Substitutions in an antibody Fv against a Flavobacteriaceae DUF2007 protein

The surface covered by the binder was made of the target's strands, the loops beside them and a flanking helix, with nonpolar and charged side chains lying close together. The target was a DUF2007 domain-containing protein from Flavobacteriaceae, and the binder was an antibody Fv.

Target sequence: MTDSNFIKVYTGNFAVVKRIAIELNALDINPIIKDQSESAILGGFGGTLAPDFQEVFVHEDELERATEIINKVTKELKS

Starting design: VH: QVQLQESGPGLVKPSETLSLTCTVSGYSNISKLNINWIRQPFGKGLEWMGYILPTDQTLFNPSLKNRVTISRDTSKNQFSLKLSSVTAADTAVYYCARTSSRDLLKYWGQGTTVTVSS VL: DIQMTQSPSSLSASVGDRVTITCRASQDISKYLNWYQQKPGKAPKLLIYYANKLQSGVPSRFSGSGSGTDYTFTISSLQPEDIATYFCQQVRSYPYTFGGGTKLEIK

Predicted complex (target, then binder):
């Protein structure tokens, strides 16, 4: 697997990324997840209750379908 | 070949909103591009301001204190940057840059200079 | 935010010299570090990514090394066209931060 044909489509916390990955896998889309750490965890508890920012990449051929899924998931979480 | 060109007013008054456009040429579908905005005060280092992803997700440098907005207009092949409540500290050269494989900033515009002055 | 401390801030060297520039991160960045060259009046150009990988089309006299918090950029034999300012950038964690830059001049 190479990263030459993969496009970043989302950056966020582990819970949202996990849901995105599950939804993409259900459509046979296998994203690459790159863990991105900060010294402080989002939300300011001072301890690790959720993972750092993670970055989701999909193959350029899967971009349109992946974008639809990601936008659906993120809209549901914002409402 | 894909090219990026920043444009906007060269002079902005303090407390107003800086508005810049990044125009993409040589590429017909900018909805697939990741565009970053980076600025450089004169004689100083570079500051990543934020990006917009193909999913329209935006992420901004917290140092900008929610003053920044980045958007895309596919019909005009343009990306926009807005920075509100500017001060002299916002005087800089502003670049748009797109990523390539491996999320690398390989393609940059030539930059546009913005001066914040009364 | 991860702070990047780049040194020296300026450097004079002769053609043919070996040039070394360093960046230190305030925390482990696991080789998520890029190096850029910026010539006067121009945008930055990516030279090296992932600490030690040379971008396509970049001359082999440029190299990078390092891990953890300490990273080094080297020009093995300085050429006249290498006059520029060089920047490191960590891309480990949001927000992505740059070093302060090293202005390289030929003496």
């Amino acid at each position: 697997m190479t990263d030459s044909n993969f496009i970043k489509v989302y950056t966020g916390n582990f819970a949202v990324v996990k849901r995105i990955a599950i939804e993409l896998n259900a459509l046979d889309i296998n994203p690459i997840i790159k863990d991105q750490s900060e010294s402080a965890i989002l939300g300011g508890f001072g301890g690790t209750l959720a993972p750092d920012f993670q970055e989701v990449f999909v193959h350029e051929d899967e971009l349109e379908r992946a974008t639809e899924i990601i936008n659906k998931v993120t809209k549901e979480l914002k409402s | 070949q894909v090219q990026l060109q920043e444009s906007g007013p060269g002079l902005v008054k303090p407390s107003e909103t800086l508005s810049l456009t990044c125009t993409v040429s040589g590429y017909s579908n900018i909805s697939k591009l990741n565009i970053n905005w980076i600025r450089q005060p004169f004689g100083k280092g570079l500051e990543w301001m934020g990006y917009i992803l193909p999913t329209d997700q935006t992420l901004f440098n917290p140092s900008l204190k929610n003053r920044v907005t980045i958007s895309r207009d596919t019909s005009k092949n343009q990306f926009s940057l807005k920075l509100s409540s500017v001060t002299a500290a916002d005087t800089a050269v502003y670049y748009c840059a797109r990523t390539s494989s491996r999320d690398l900033l390989k393609y940059w515009g030539q930059g546009t200079t913005v001066t914040v002055s009364s | 935010d991860i702070q990047m401390t780049q040194s020296p801030s300026s450097l004079s060297a002769s053609v043919g010299d070996r040039v070394t520039i360093t960046c230190r991160a305030s925390q482990d960045i696991s080789k998520y570090l890029n190096w850029y060259q910026q010539k006067p009046g121009k945008a930055p150009k990516l030279l090296i990514y992932y600490a030690n990988k040379l971008q396509s089309g970049v001359p082999s006299r440029f190299s990078g090394s390092g891990s953890g918090t300490d990273y080094t950029f080297t020009i093995s034999s300085l050429q006249p066209e290498d006059i520029a300012t060089y920047f490191c950038q960590q891309v480990r964690s949001y927000p992505y931060t740059f070093g302060g830059g090293t202005k390289l001049e030929i003496k």

Residues are numbered sequentially along each chain, not by an antibody scheme. All structures and binding changes here were computed, and none was measured. Each step altered the best design so far, called the incumbent, and was compared with it.

Step 1 was heavy-chain D103I, and the mutant was predicted to bind far less avidly than the incumbent. The aspartate, in CDR-H3, had formed a salt bridge with target K8 and rested against F57, although it also lay near the like-charged E55. The isoleucine variant could not be placed reliably, so its contacts were unknown. Losing the charge partner of K8 was a plausible cause.

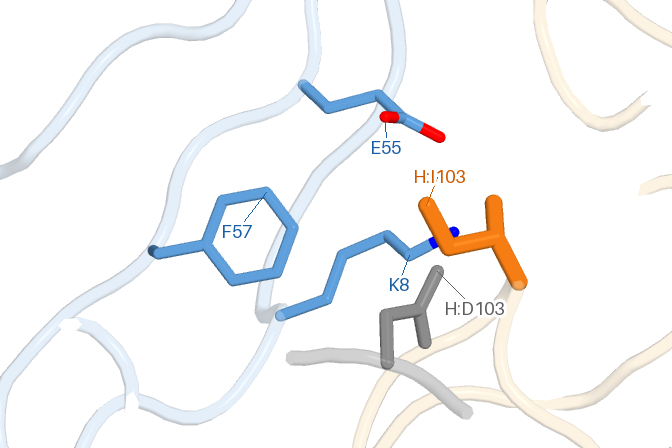
Heavy-chain D103I, laid onto the earlier design's pose near target K8, E55 and F57, with the old side chain gray, the new one orange and target residues blue. The close-ups each come from a single predicted structure, whose polar contacts are dashed; the text goes by what most predictions agree on, which may be fewer bonds.

As a result of light-chain Y96F in step 2, predicted affinity decreased. This CDR-L3 tyrosine had hydrogen-bonded to target E55, whereas phenylalanine kept no consistent contact. The two differ only by a hydroxyl, which suggested that the bond to the carboxylate was what made the ring useful.

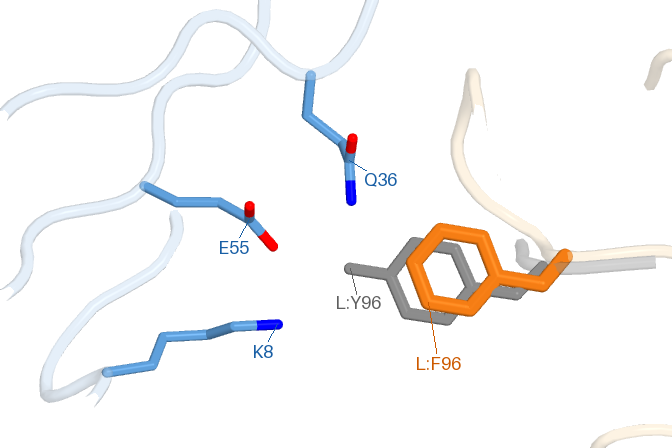
Light-chain Y96F with target K8, Q36 and E55.

For the heavy-chain R102Y variant of step 3, binding was expected to be stronger than the incumbent's. The arginine, in CDR-H3, had paired with D3 near the target's N-terminus. Tyrosine instead lay against target F6, I32 and F57 and made a backbone-to-backbone hydrogen bond with F6. Heavy-chain S101 also bonded to the F6 backbone, and heavy-chain K32 gained a salt bridge to target E64. An aromatic ring on a nonpolar patch probably offered more than an ion pair with a chain end. R102Y was carried forward.

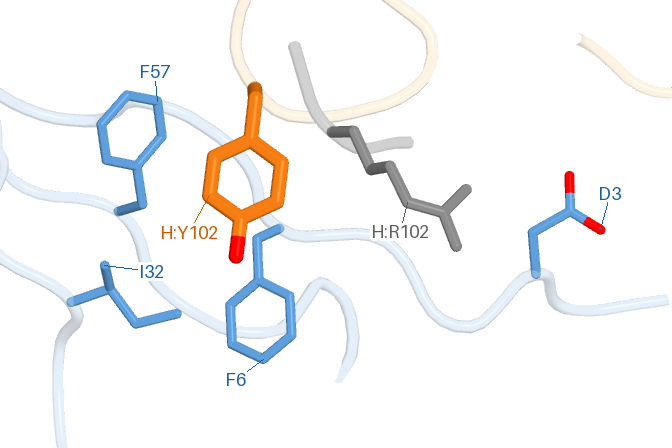
Heavy-chain R102Y with target D3, F6, I32 and F57.

With light-chain R92G in step 4, the binder was predicted to grip the target worse. The CDR-L3 arginine had hydrogen-bonded to the backbone of target D35 and Q36 and leaned on Q36. Glycine only grazed K34 and Q36, and the bridge from heavy-chain K32 to target E64 also disappeared. A side chain able to reach the target's backbone seemed to matter here.

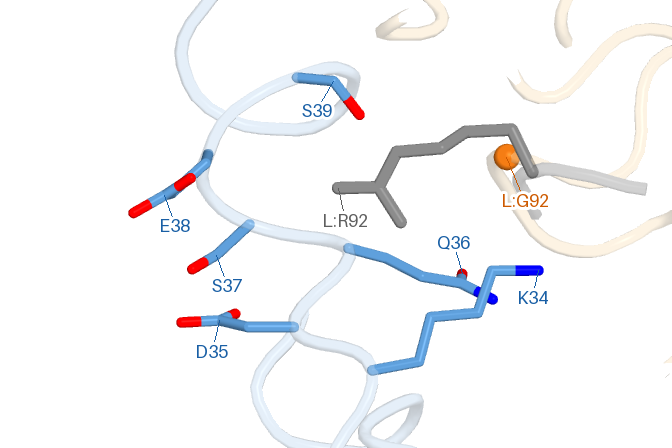
Light-chain R92G with target residues K34 through S39.

With heavy-chain K32R in step 5, the binder was modelled as binding more avidly. Arginine at this CDR-H1 position kept the lysine's contact with target L63 and its salt bridge to E64, and added a hydrogen bond to the backbone of E60. Its broad guanidinium group can serve several acceptors at once, which likely suited this acidic helix. K32R joined the incumbent.

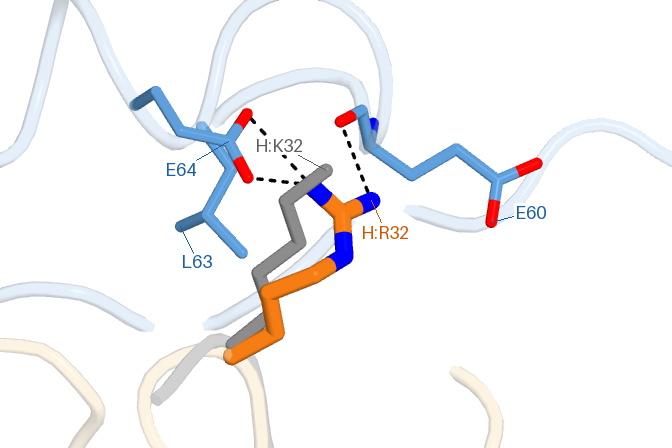
Heavy-chain K32R with target E60, L63 and E64.

Step 6 was heavy-chain P54V, a mutant predicted to bind about as the incumbent did. The CDR-H2 proline had touched target I7 and L63, while valine touched V9 and L63. Heavy-chain N34 gained a hydrogen bond to the backbone of target K8 as heavy-chain Y51 lost its bond to that residue. Either small nonpolar side chain apparently fitted between strand and helix, and proline stayed.

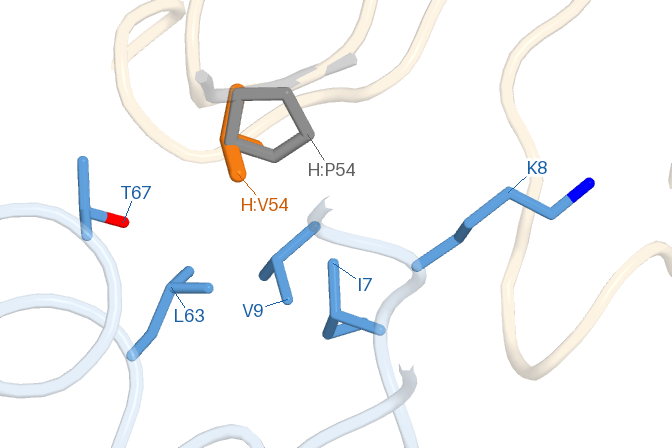
Heavy-chain P54V with target I7, K8, V9, L63 and T67.

After light-chain Y94H in step 7, computed affinity held. The CDR-L3 tyrosine had rested on target F53 and made a backbone hydrogen bond to Q36. Histidine gave these up to sit against E55 and hydrogen-bond to it. The exchange looked roughly even, and the substitution was not adopted.

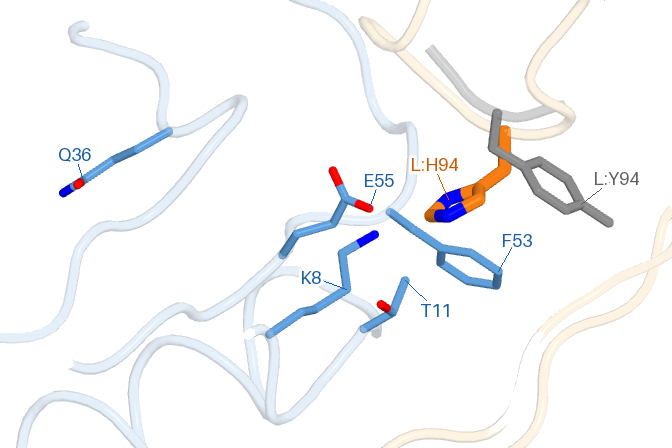
Light-chain Y94H with target K8, T11, Q36, F53 and E55.

For heavy-chain Q57V in step 8, expected binding was on par with the incumbent's. The CDR-H2 glutamine had lain along target Y10 and T11 and bonded to the T11 backbone. Valine kept only the Y10 contact, but heavy-chain Y51 and L59 settled against T11 and may have compensated. Glutamine was retained.

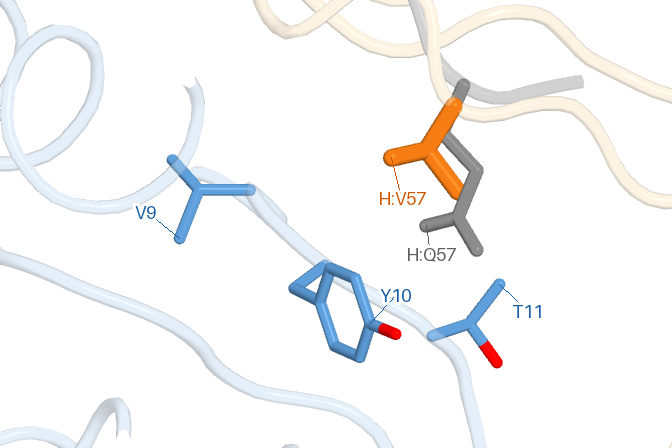
Heavy-chain Q57V with target V9, Y10 and T11.

With heavy-chain S100D in step 9, the modelled grip on the target was worse. Serine and aspartate alike made only glancing contact with target N5 and I7 from this CDR-H3 position. Heavy-chain Y51 lost its bond to target K8, but that had happened without penalty in step 6, so the contacts did not explain the result.

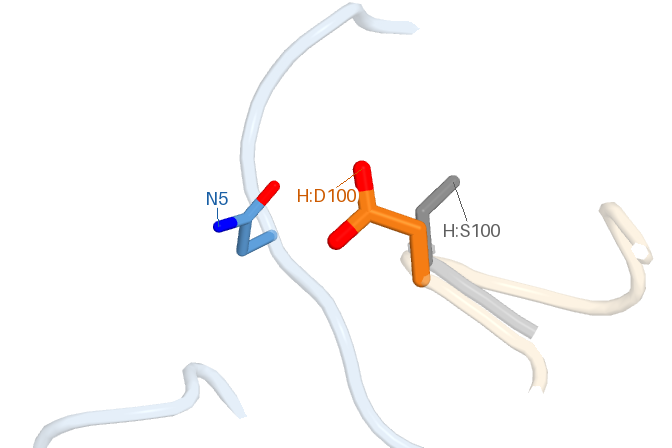
Heavy-chain S100D with target N5.

Step 10 combined heavy-chain P54V, T99L and Y102R, and the binder was predicted to bind less avidly. Valine touched target V9 in place of I7 and L63. Leucine just reached K8, where the CDR-H3 threonine had made no lasting contact. Arginine touched only S4, giving up the tyrosine's hold on F6, I32 and F57, and heavy-chain S101 lost its bond to target F6. Reversing step 3 was the likeliest cause, though T99L was never tested alone and could have contributed.

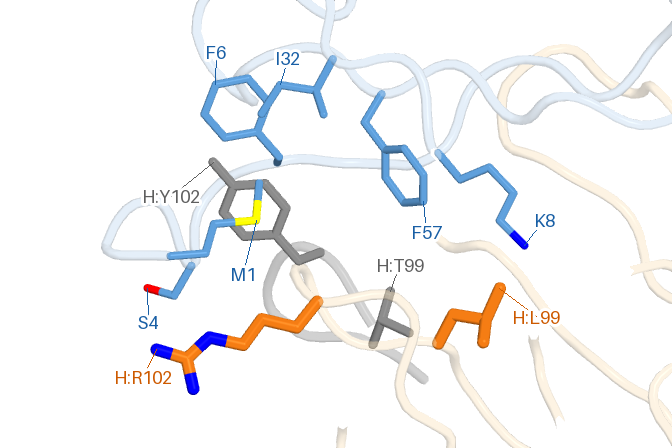
Heavy-chain Y102R and T99L with target M1, S4, F6, K8, I32 and F57.

Step 11 was heavy-chain D103G, and the mutant was expected to bind far less avidly than the incumbent. By this point the aspartate bridged both K8 and K34 of the target, while glycine merely brushed F57. Removing the side chain was penalized much as isoleucine had been, which pointed to the missing carboxylate more than to crowding.

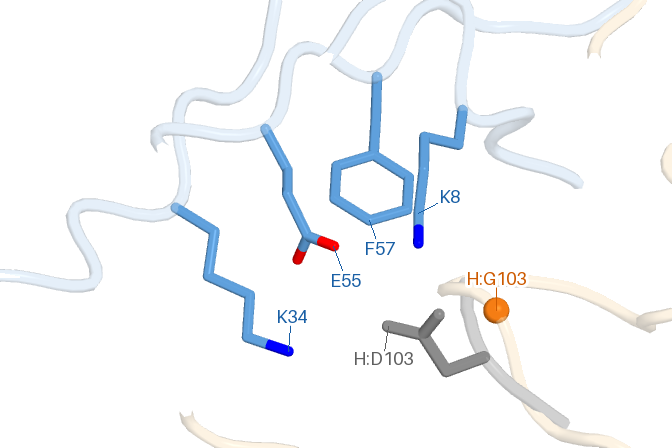
Heavy-chain D103G with target K8, K34, E55 and F57.

As a result of heavy-chain P54V with light-chain Y49G and Y94H in step 12, predicted affinity increased. Valine kept the proline's contacts with target I7 and L63 and added V9, and heavy-chain N34 bonded to the backbone of target K8. Histidine left F53 and Q36 to lie against T11 and E55, hydrogen-bonding to the latter. Light-chain position 49, in the framework, had no regular target contact as either tyrosine or glycine. P54V and Y94H had each been neutral alone and Y49G was never isolated, so the gain could not be assigned to any one of them. All three were carried forward.

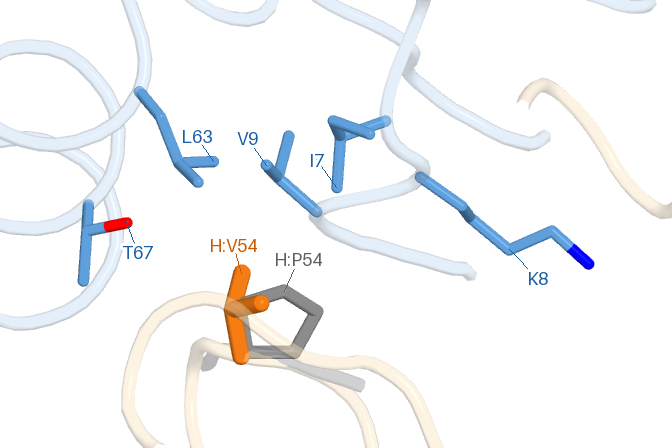
Heavy-chain P54V with target I7, K8, V9, L63 and T67.

For the heavy-chain D103S variant of step 13, binding was expected to be weaker than the incumbent's. Serine hardly reached target K8 and K34, both of which the aspartate had bridged, and light-chain H94 lost its bond to target E55. A small polar group apparently could not stand in for a negative charge between the lysines.

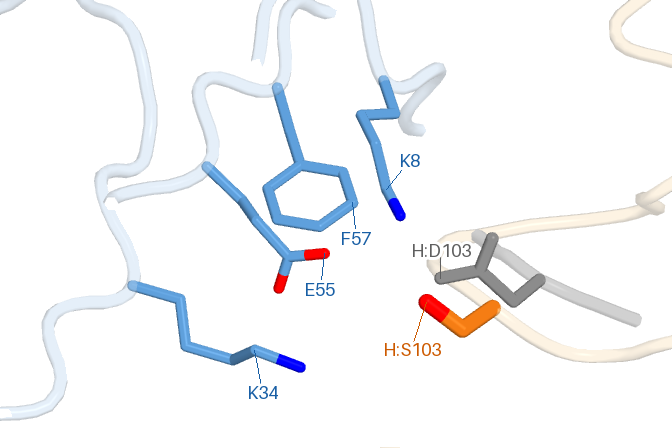
Heavy-chain D103S with target K8, K34, E55 and F57.

With light-chain S93R in step 14, the predicted grip was about the same. The CDR-L3 serine had only skimmed target Q36, while arginine bonded to the backbone of Q36 and S37 and lay against E38. Elsewhere, heavy-chain L53 and V54 lost contact with target V9 and I7 respectively, and light-chain R92 no longer leaned on Q36. These losses may have offset the new bonds, and serine remained.

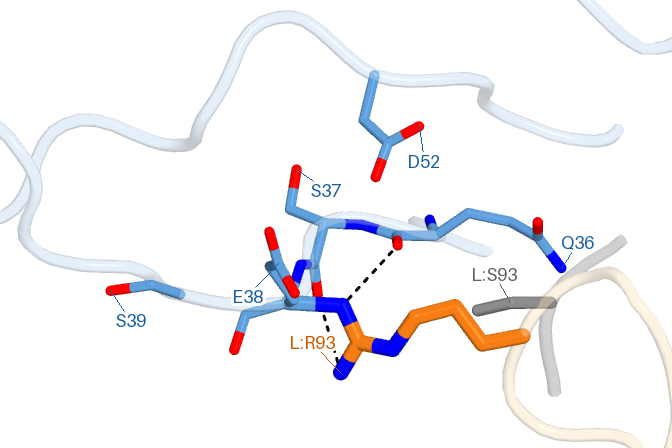
Light-chain S93R with target Q36, S37, E38, S39 and D52.

With light-chain R92K in step 15, the binder was predicted to bind much as before. Lysine preserved the hydrogen bond to the backbone of target D35 but lost the arginine's contacts with K34 and Q36, while light-chain S93 moved against Q36. Taken with the glycine result, this suggested that either long, basic side chain could serve. Arginine was kept.

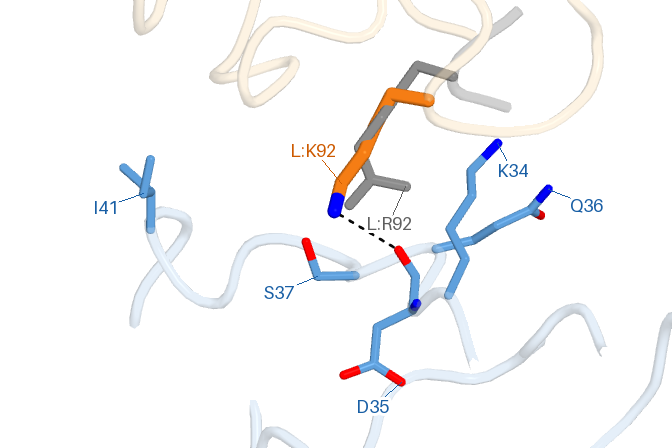
Light-chain R92K with target K34, D35, Q36, S37 and I41.

Step 16 was heavy-chain L53E, a mutant predicted to bind less avidly than the incumbent. The CDR-H2 leucine had covered target K8, V9 and Y10. Glutamate still touched K8 and Y10 and added hydrogen bonds to the side chain and backbone of T11, but it lost V9 and formed no salt bridge. The new bonds probably did not repay the cost of taking a carboxylate out of water.

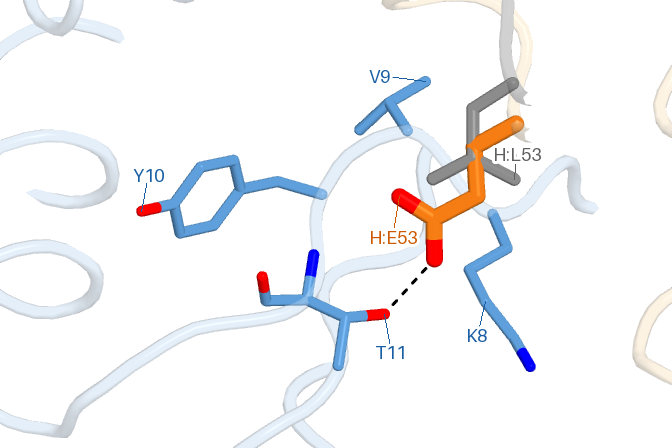
Heavy-chain L53E with target K8, V9, Y10 and T11.

The best design overall came from step 12 and carried heavy-chain K32R, P54V and R102Y with light-chain Y49G and Y94H. Its modelled interface was confident, and it was predicted to bind far better than the starting design.

Final design: VH: QVQLQESGPGLVKPSETLSLTCTVSGYSNISRLNINWIRQPFGKGLEWMGYILVTDQTLFNPSLKNRVTISRDTSKNQFSLKLSSVTAADTAVYYCARTSSYDLLKYWGQGTTVTVSS VL: DIQMTQSPSSLSASVGDRVTITCRASQDISKYLNWYQQKPGKAPKLLIGYANKLQSGVPSRFSGSGSGTDYTFTISSLQPEDIATYFCQQVRSHPYTFGGGTKLEIK

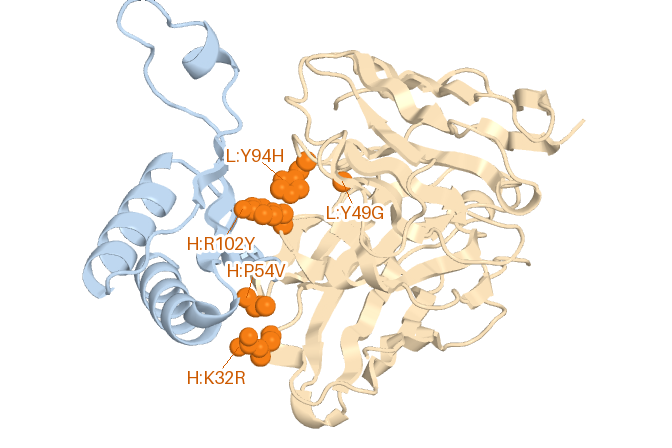
The whole final complex, with the target pale blue, the binder pale orange and side chains that differ from the start as orange spheres.

For this target, the predictions favored an aspartate at heavy-chain 103 to pair with target K8 and K34, and an aromatic residue at heavy-chain 102 over target F6, I32 and F57. They favored arginine at heavy-chain 32 for the helix bearing E60, L63 and E64, and nonpolar residues at heavy-chain 53 and 54 along the target strand from I7 to Y10. On the light chain, they favored a long, basic side chain at 92 for the target's D35 backbone and a tyrosine hydroxyl at 96 for target E55. Heavy-chain 57 and light-chain 93 and 94 tolerated the alternatives tried. The changes to avoid, on these predictions, were neutralizing heavy-chain 103, placing an acid at heavy-chain 53 or 100, and stripping the side chain from light-chain 92 or the hydroxyl from light-chain 96.